Interviewer: The target is the DUF4364 family protein from Clostridiales bacterium, and the binder is a 92-residue minibinder.

Target sequence: MYSYNQDNSFVKLFILYLMKNIGIPLDYNTISEVVIQDEYVGYFDFAQCFAELLDAGHISETKTEDGRVVYSVTETGEHVVGGLSDDIMVTIREKSLKSALKLISLRRRGVDMRCEITEVDAAEGFGYYVYCVITEQKREVFSVRIRVNTREQALAIKKNFMENPENIQKGALALLTGDVNYIFS

Starting binder sequence: MNYRITLKALLLFLRQLYKTVKEGSPNKIRYLKSFPDFFKENKDFYEYLKRQGNGDLDKLLEMIENGDLDTKKILKLIKKIEKQVEKLIKEF

This is the structural model for those sequences.
């Protein structure tokens, strides 16, 4: 059943919208990351909806000359998203596309980042650890682990880190090295 | 219940997981921890897949839950499960 819940219709449109507007063939890992990063879509829902789009012919699979498997929106898929893209809120579309293009730019430079939130062990009290990492060329070049009291603070840190990882790295370096110009700017 | 599309979704995820673990991507732990999600919300699919296999699925799930992240063993199990899923897809 293609649409046995309405959340799946949104997920499919969101996938097609991002892929169409990015405009280049992407591998599965990259597509999953750009769709999931803003947390509108879970891993299972993404995987299921992506497979349905592929099966329906809205997404096509091709191999590059070096053997990598990449995916693109088909003419049929472009027609579907072109007719229904206004159903996605403008703010969500614009923010998600901006985030996706930024992630792809970082990936082309060999930069990966992640941010994980875990609840503090009961033996330590309560609160949340936020663990953020930047990797360049598969080497960790920055990480921070900070304890906060509320889930709201943890989510705010994750959001800001994922949106501005390089600025946060630069700022942390400046503060730790005592750069007075940065501190008072 | 026709699981053809869900099997394709799982195959794509398994291929992604294999690549992520083999390359040592910083995202590998996140992807490994998300693997059980295919089964927590779809118990019928889990039982279907379990009946078709030889326990490799349960071994991988147990390793993930226990935090046993032996890369070589994980990669071997992923590839075995990929092949089982590929065979099941061809039967449709």
């Amino acid at each position: 059943m293609y649409s046995y819940n309405q959340d799946n219709s949104f997920v499919k449109l969101f996938i097609l919208y991002l892929m169409k507007n990015i405009g280049i063939p992407l591998d599965y890992n990259t597509i999953s990351e750009v769709v999931i990063q803003d947390e509108y879509v879970g891993y299972f829902d993404f995987a299921q909806c992506f497979a349905e789009l592929l099966d329906a012919g809205h997404i096509s699979e091709t191999k590059t000359e070096d053997g990598r498997v990449v995916y693109s929106v088909t003419e049929t898929g472009e027609h579907v998203v072109g007719g229904l893209s206004d159903d996605i809120m403008v703010t969500i579309r614009e923010k998600s596309l901006k985030s996706a293009l930024k992630l792809i730019s970082l990936r082309r430079r060999g930069v990966d980042m992640r941010c994980e939130i875990t609840e503090v062990d009961a033996a330590e009290g309560f609160g949340y650890y936020v663990y953020c990492v930047i990797t360049e060329q598969k080497r960790e070049v920055f990480s921070v682990r900070i304890r906060v009291n509320t889930r709201e603070q943890a989510l705010a840190i994750k959001k800001n880190f994922m949106e501005n990882p390089e600025n946060i790295q630069k700022g942390a370096l400046a503060l730790l090295t005592g750069d007075v110009n940065y501190i008072f700017s | 219940m026709n699981y053809r599309i869900t099997l394709k979704a799982l195959l794509l995820f398994l291929r992604q997981l294999y690549k992520t673990v083999k390359e040592g991507s910083p995202n590998k732990i996140r992807y490994l921890k998300s693997f059980p999600d295919f089964f927590k919300e779809n118990k019928d699919f889990y039982e279907y897949l379990k009946r078709q296999g030889n326990g490799d699925l349960d071994k991988l799930l147990e390793m993930i839950e226990n935090g046993d992240l032996d890369t070589k063993k994980i990669l071997k199990l992923i590839k075995k499960i990929e092949k089982q899923v590929e065979k099941l897809i061809k039967e449709f």

Every structure and every effect on binding discussed here is the output of a prediction model; none of it was measured in a laboratory. The first step is Q16Y, on the binder's helix 1. How does it fare?

Designer: It is disfavored by the calculation, so the starting design stays the parent sequence. In that design, the binder's Q16 lies against the target's Y28 and N29 and hydrogen-bonds to the target's S32. The tyrosine keeps the first two contacts but not the hydrogen bond. A likely reason is that the added aromatic surface doesn't make up for the lost polar contact.

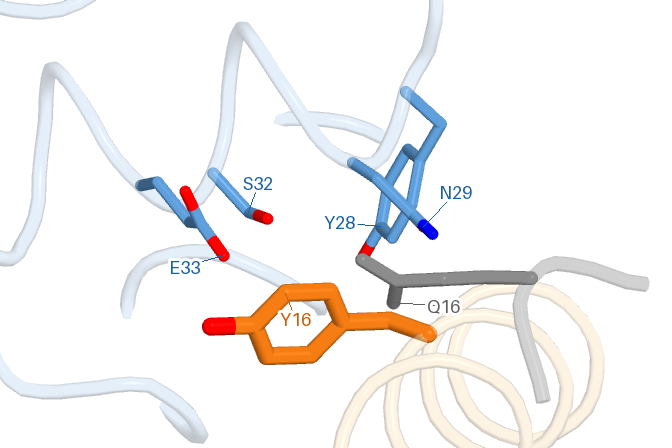
Q16Y on the binder, with the old side chain in gray, the new one in orange and the target's Y28, N29, S32 and E33 in blue. Only one of the repeated predictions is pictured each time, with dashes for its possible hydrogen bonds; only those that persist from model to model count as bonds in the text.

Interviewer: The next step goes to the start of the binder's helix 2, with R30E. That reverses a charge. What happens?

Designer: The modelled interface improves, and R30E is carried forward into the parent sequence. Before the change, the binder's R30 forms a salt bridge with the target's E33 and rests against the target's Y43. E30 gives up that salt bridge, stays against Y43 and gains a hydrogen bond to it.

Interviewer: So a salt bridge is lost, and the prediction still gets better?

Designer: Yes. One inference is that a shorter acidic side chain suits the surroundings of Y43 better than a long basic one. There are also small shifts on helix 1: the binder's A9, L12 and F13 each pick up a contact, with the target's Q48, A51 and F44 respectively, while F38 on helix 2 loses its contact with A47.

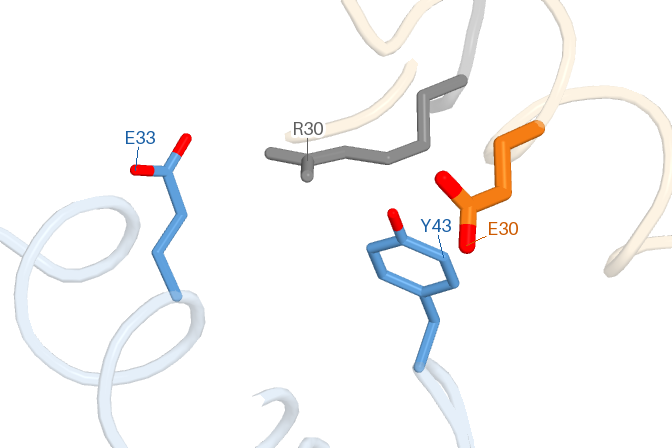
R30E on the binder, beside the target's E33 and Y43.

Interviewer: Q16Y comes up again, now in the parent sequence that carries E30. Does the new background change the answer?

Designer: It is expected to be a much weaker binder, so the parent sequence is unchanged. Here the binder's Q16 hydrogen-bonds to the target's N29 rather than S32, and tyrosine again keeps the contacts with Y28 and N29 while losing the hydrogen bond. The same inference holds in both backgrounds: this spot seems to need a polar group that can bond with the target. This time other contacts go too, including E30's hydrogen bond to Y43, and the binder's E41 ends up near the target's D45, where like charges should repel.

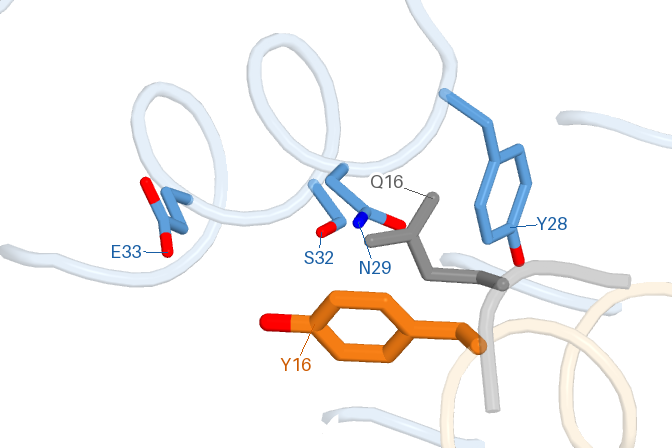
Q16Y on the binder carrying E30, with the target's Y28, N29, S32 and E33.

Interviewer: Next is A9L, in the middle of helix 1. It swaps a small hydrophobic residue for a larger one.

Designer: Binding is predicted to weaken sharply, and the mutation is dropped. In the parent sequence, the binder's A9 sits against the target's A47 and Q48. With leucine, the model no longer settles on a reliable placement for the binder, so there are no new contacts to compare. Size is the probable problem: the alanine is already close to the target, and leucine needs more room.

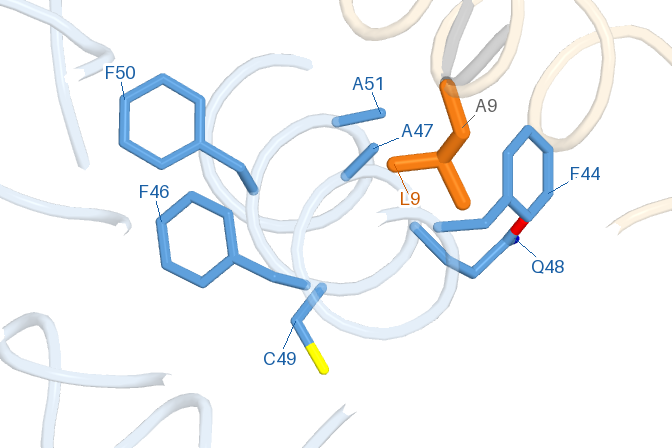
A9L on the binder, laid onto the earlier design's pose near the target's F44, F46, A47, Q48, C49, F50 and A51.

Interviewer: Then I5Q, nearer the beginning of helix 1. Glutamine is similar in length but polar.

Designer: The calculation disfavors it heavily, so I5 stays. The binder's isoleucine touches the target's A51, E52 and D55. With glutamine, the predicted complex again loses its dependable arrangement. The contacts of I5 include the nonpolar A51 and the carbon portions of two acidic side chains, so the loss of hydrophobic contact is a reasonable explanation, though without a trustworthy pose it can't be checked.

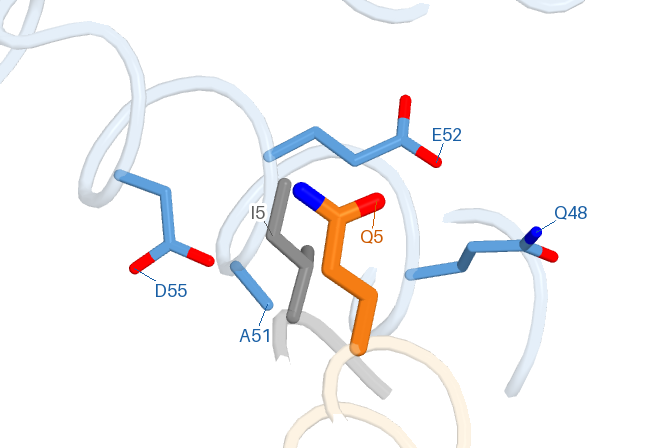
I5Q on the binder, near the target's Q48, A51, E52 and D55.

Interviewer: N42F is in a loop, where the parent residue has no steady contact with the target. Could an aromatic ring add one?

Designer: It does add one, against the target's F44, yet the variant is expected to be a far weaker binder. The parent sequence keeps N42. Elsewhere, the binder's A9 loses its contact with the target's Q48, and Q16 loses its hydrogen bond to N29. The new ring may disturb a fit that already works along helix 1. A gained contact is no guarantee of a better interface.

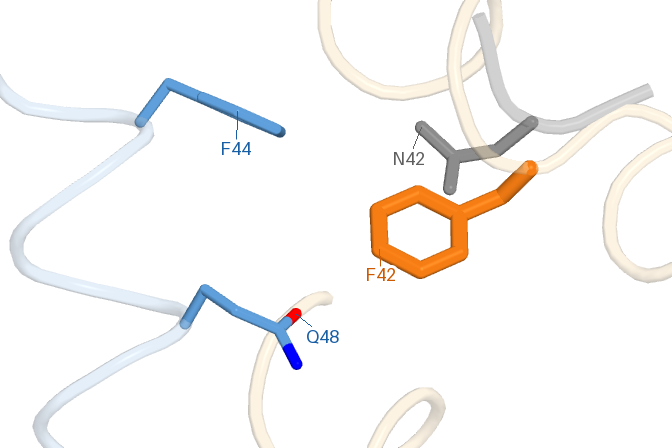
N42F on the binder, with the old binder laid onto the new pose near the target's F44 and Q48.

Interviewer: The next mutation, F39M, is on helix 2, again at a residue without a steady target contact.

Designer: This one is predicted to strengthen binding, and M39 joins E30 in the parent sequence. The contacts don't explain why. Neither phenylalanine nor methionine at position 39 touches the target steadily, and the one listed change is a loss, that of E30's hydrogen bond to the target's Y43. An indirect effect through the binder's own packing is possible, but nothing here shows it.

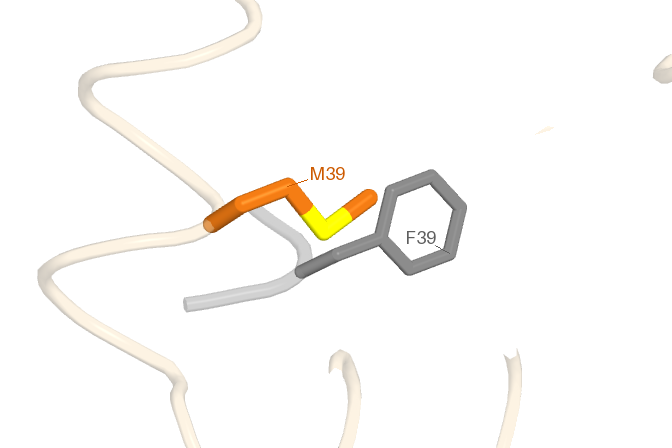
F39M on the binder, with no target residue close enough to be drawn.

Interviewer: Y31F, also on helix 2, removes a single hydroxyl group. Does that matter?

Designer: Hardly at all: the prediction is about level with the parent sequence, which therefore stays as it is. Both the binder's Y31 and its replacement F31 lie against the target's Y43. The ring is probably the useful part, since the hydroxyl makes no listed contact in this parent. Small changes on helix 1 come with it, such as Q16 bonding to the target's S32 instead of N29, without a clear net effect.

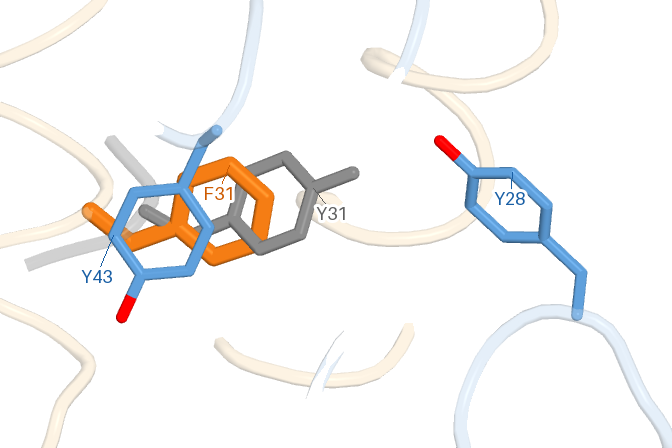
Y31F on the binder, near the target's Y28 and Y43.

Interviewer: F38Y does the reverse on the same helix, adding a hydroxyl to a ring.

Designer: Again the calculation sees no real difference, and F38 is retained. The binder's side chain meets the target's F44 before and after the change. Either aromatic ring appears able to fill this place, and the extra hydroxyl gains no listed partner.

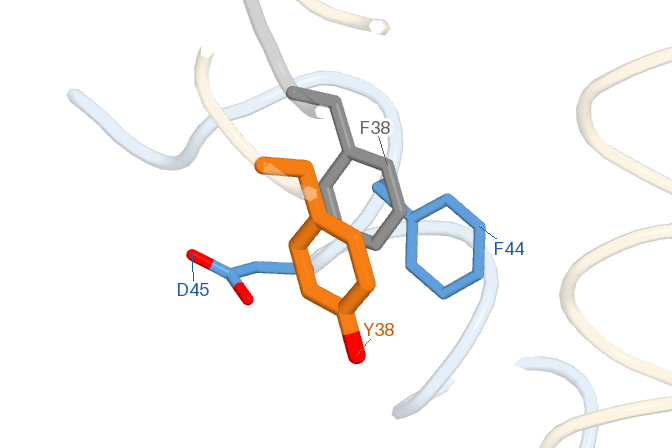
F38Y on the binder, near the target's F44 and D45.

Interviewer: Back to helix 1 for L10Q. What does a polar side chain do there?

Designer: The modelled interface deteriorates, and L10 is kept. The binder's position 10 touches the target's F44 with either residue, but glutamine is a poorer partner for an aromatic ring than leucine, which is the likely cause. Neighboring contacts thin out as well: the binder's T6 and A9 lose F44, and L12 loses the target's F50.

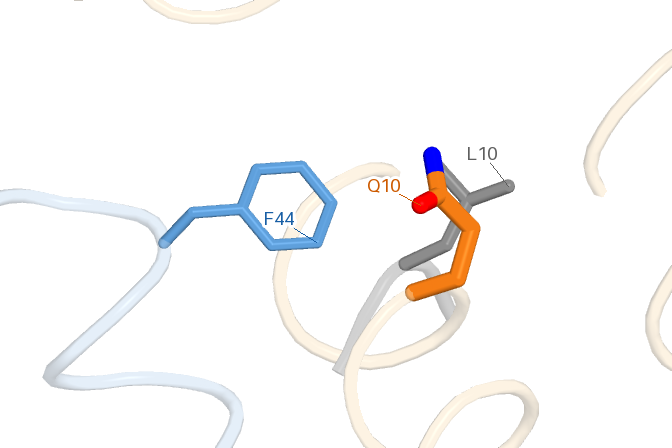
L10Q on the binder, beside the target's F44.

Interviewer: The same exchange, leucine to glutamine, is tried at position 12. Is the result similar?

Designer: It is worse still, with a large predicted loss of binding, so L12 remains. The binder's L12 reaches the target's Y28, F50 and A51. Q12 keeps only Y28 from that group and gains a hydrogen bond to the target's Y71. The new bond evidently doesn't compensate in the model, presumably because this is a greasy pocket where hydrophobic contact counts for more.

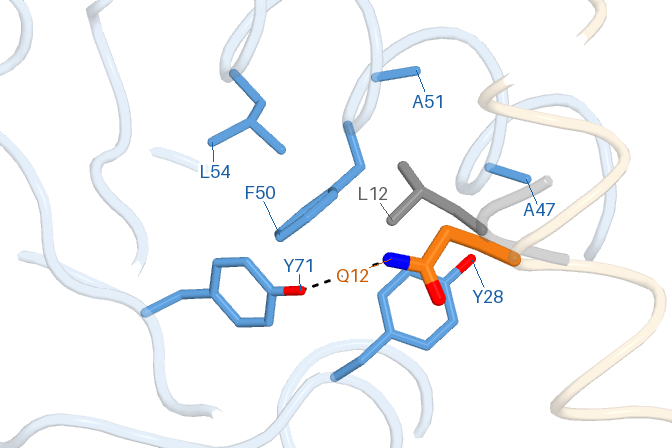
L12Q on the binder, near the target's Y28, A47, F50, A51, L54 and Y71.

Interviewer: L10M returns to position 10, this time with a side chain that stays hydrophobic.

Designer: The outcome is about even, so the parent sequence doesn't change. M10 keeps the contact with the target's F44, and the binder's S34 gains one with Y43. Set beside L10Q, this suggests that position 10 wants a nonpolar side chain but isn't particular about its exact shape.

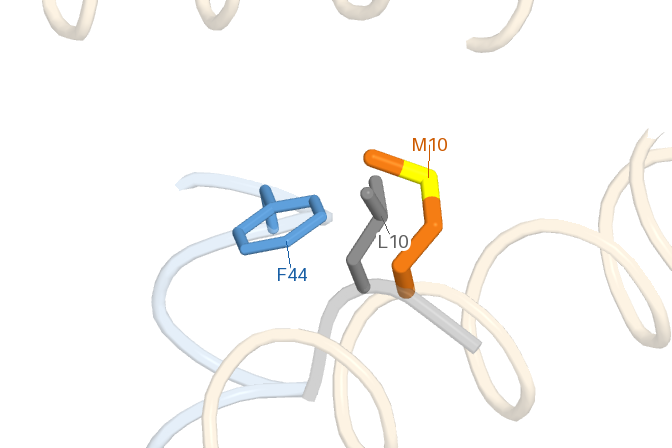
L10M on the binder, beside the target's F44.

Interviewer: F13M replaces an aromatic ring on helix 1 with a flexible hydrophobic chain. Is that tolerated too?

Designer: No, it is expected to bind far more weakly, and F13 stays. The binder's phenylalanine lies against the target's Y43 and F44. Methionine keeps Y43, loses F44 and touches A47 instead. The binder's T6 and A9 also lose their contacts with F44. The loss of an aromatic ring between two aromatic target residues is a plausible reason. Extra contacts from Q16 to the target's S32 and Y43 don't rescue the prediction.

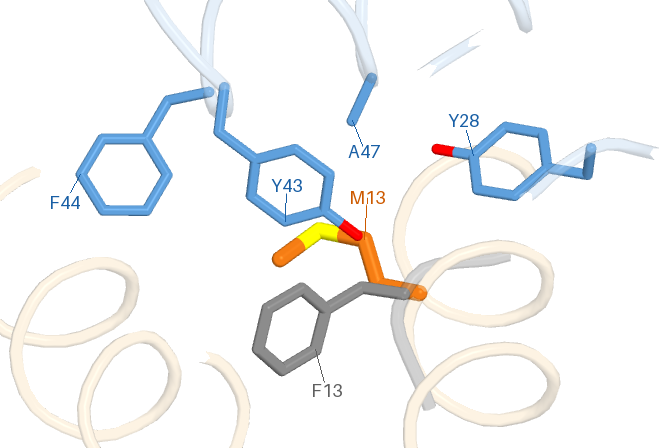
F13M on the binder, near the target's Y28, Y43, F44 and A47.

Interviewer: Position 30 is next, with E30L. The acidic residue carried forward earlier becomes a hydrophobic one.

Designer: The calculation disfavors it by a wide margin, and E30 is kept. In the current parent sequence, the binder's E30 touches the target's Y43 and forms a salt bridge with K158. L30 has no steady contact with the target at all. Losing the negative charge opposite K158 is the simplest explanation. Several helix 1 contacts with F44 and Q48 disappear too, and a new salt bridge from the binder's K19 to the target's D27 doesn't offset the damage.

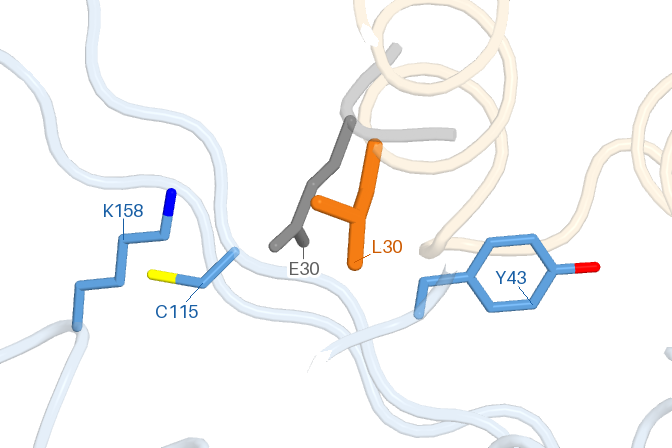
E30L on the binder, near the target's Y43, C115 and K158.

Interviewer: F13L gives position 13 another hydrophobic replacement. Does leucine do what methionine couldn't?

Designer: Not enough: it is predicted to weaken binding, though less severely than F13M, so the phenylalanine stays. L13 retains the target's Y43 and F44 and adds A47, so the listed contacts at this position don't account for the drop. The missing aromatic ring remains the common thread between the two variants. Nearby, the binder's A9 and L10 lose their contacts with F44.

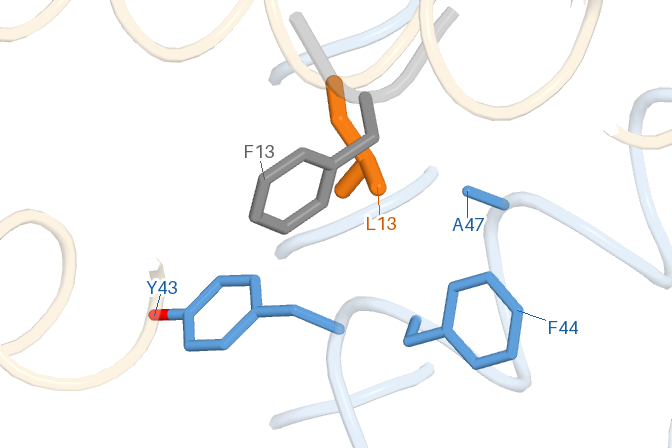
F13L on the binder, near the target's Y43, F44 and A47.

Interviewer: L12I is a subtler change at position 12, since it only moves the branch of the side chain.

Designer: Even so, the variant is expected to be a weaker binder, and L12 is retained. I12 still touches the target's Y28 and A51 but misses F50. Shape seems to matter here as well as polarity: both L12Q and L12I lose F50, and both score as losses, with glutamine the more damaging.

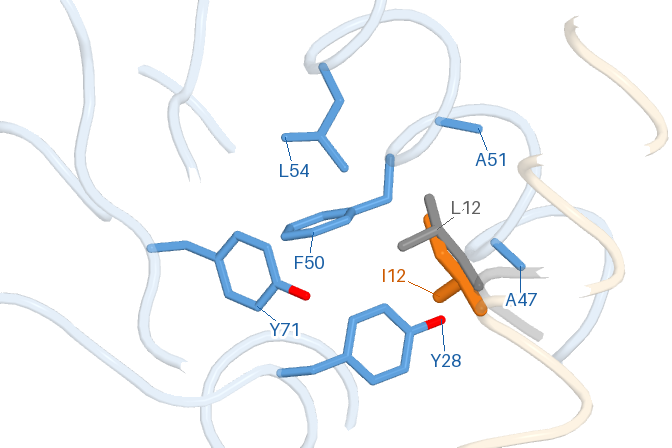
L12I on the binder, near the target's Y28, A47, F50, A51, L54 and Y71.

Interviewer: P26E is in the loop between the helices, and it places a negative charge near a target arginine.

Designer: The predicted binding is about the same as before, so P26 stays. The binder's P26 already rests against the target's R114. E26 keeps that contact and adds a salt bridge to the same residue, as opposite charges would suggest. The binder's T6 loses its contact with F44, but whether that cancels the gain is uncertain.

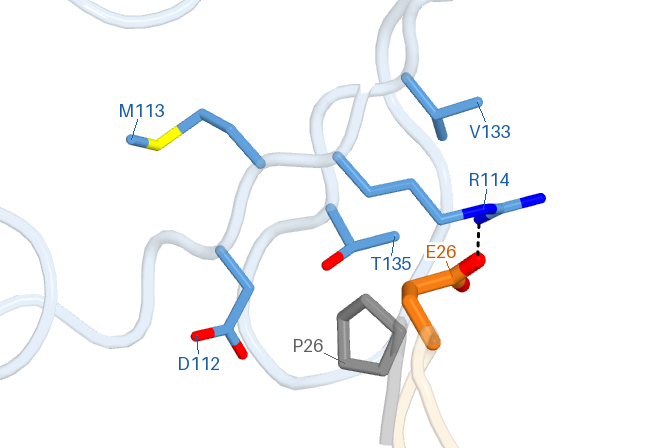
P26E on the binder, near the target's D112, M113, R114, V133 and T135.

Interviewer: Which sequence is the best once all the steps are done?

Designer: The one carrying R30E and F39M together. The calculation expects it to be a much stronger binder than the starting design.

Final binder sequence: MNYRITLKALLLFLRQLYKTVKEGSPNKIEYLKSFPDFMKENKDFYEYLKRQGNGDLDKLLEMIENGDLDTKKILKLIKKIEKQVEKLIKEF

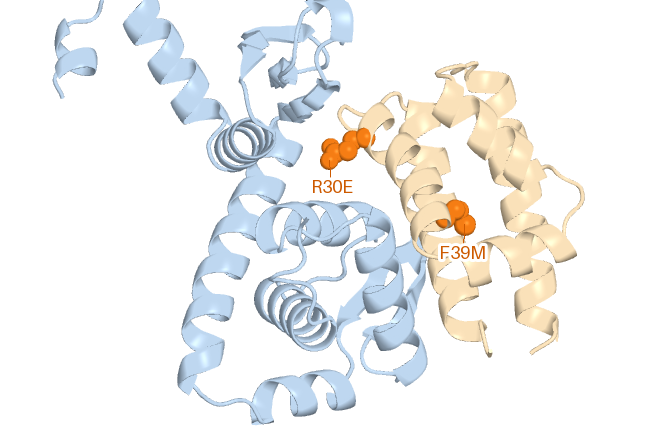
The whole final complex, with the target in pale blue, the binder in pale orange and the changed side chains, E30 and M39, as orange spheres.

Interviewer: What does this target want from a binder, then?

Designer: The predictions favor a hydrophobic helix 1 set against the target's Y28, Y43, F44, F50 and A51. On the binder, position 12 favors leucine over isoleucine or glutamine, and position 13 favors phenylalanine over leucine or methionine. Position 10 accepts leucine or methionine but not glutamine, and position 5 favors isoleucine over glutamine. Position 9 favors a small alanine, as leucine appears too big.

Interviewer: And where do polar or charged side chains belong?

Designer: At the edges. Position 16 favors glutamine, which can hydrogen-bond to the target's N29 or S32, and tyrosine does worse in both backgrounds. Position 30 favors glutamate, near Y43 and K158, over arginine or leucine. The binder's R4 and K8 also form salt bridges with the target's D55 in the final model, but no step tests them.

On helix 2, positions 31 and 38 accept either phenylalanine or tyrosine. Proline and glutamate look equivalent at position 26. The gain from methionine at 39 is best treated as an observation without a known cause.

What to avoid is a polar side chain among the hydrophobic contacts of helix 1, extra bulk at position 9, and an added ring at position 42, where a new contact comes with a worse prediction. The broader lesson is to judge a mutation by the whole modelled interface, since a single new contact often fails to pay for what is lost around it.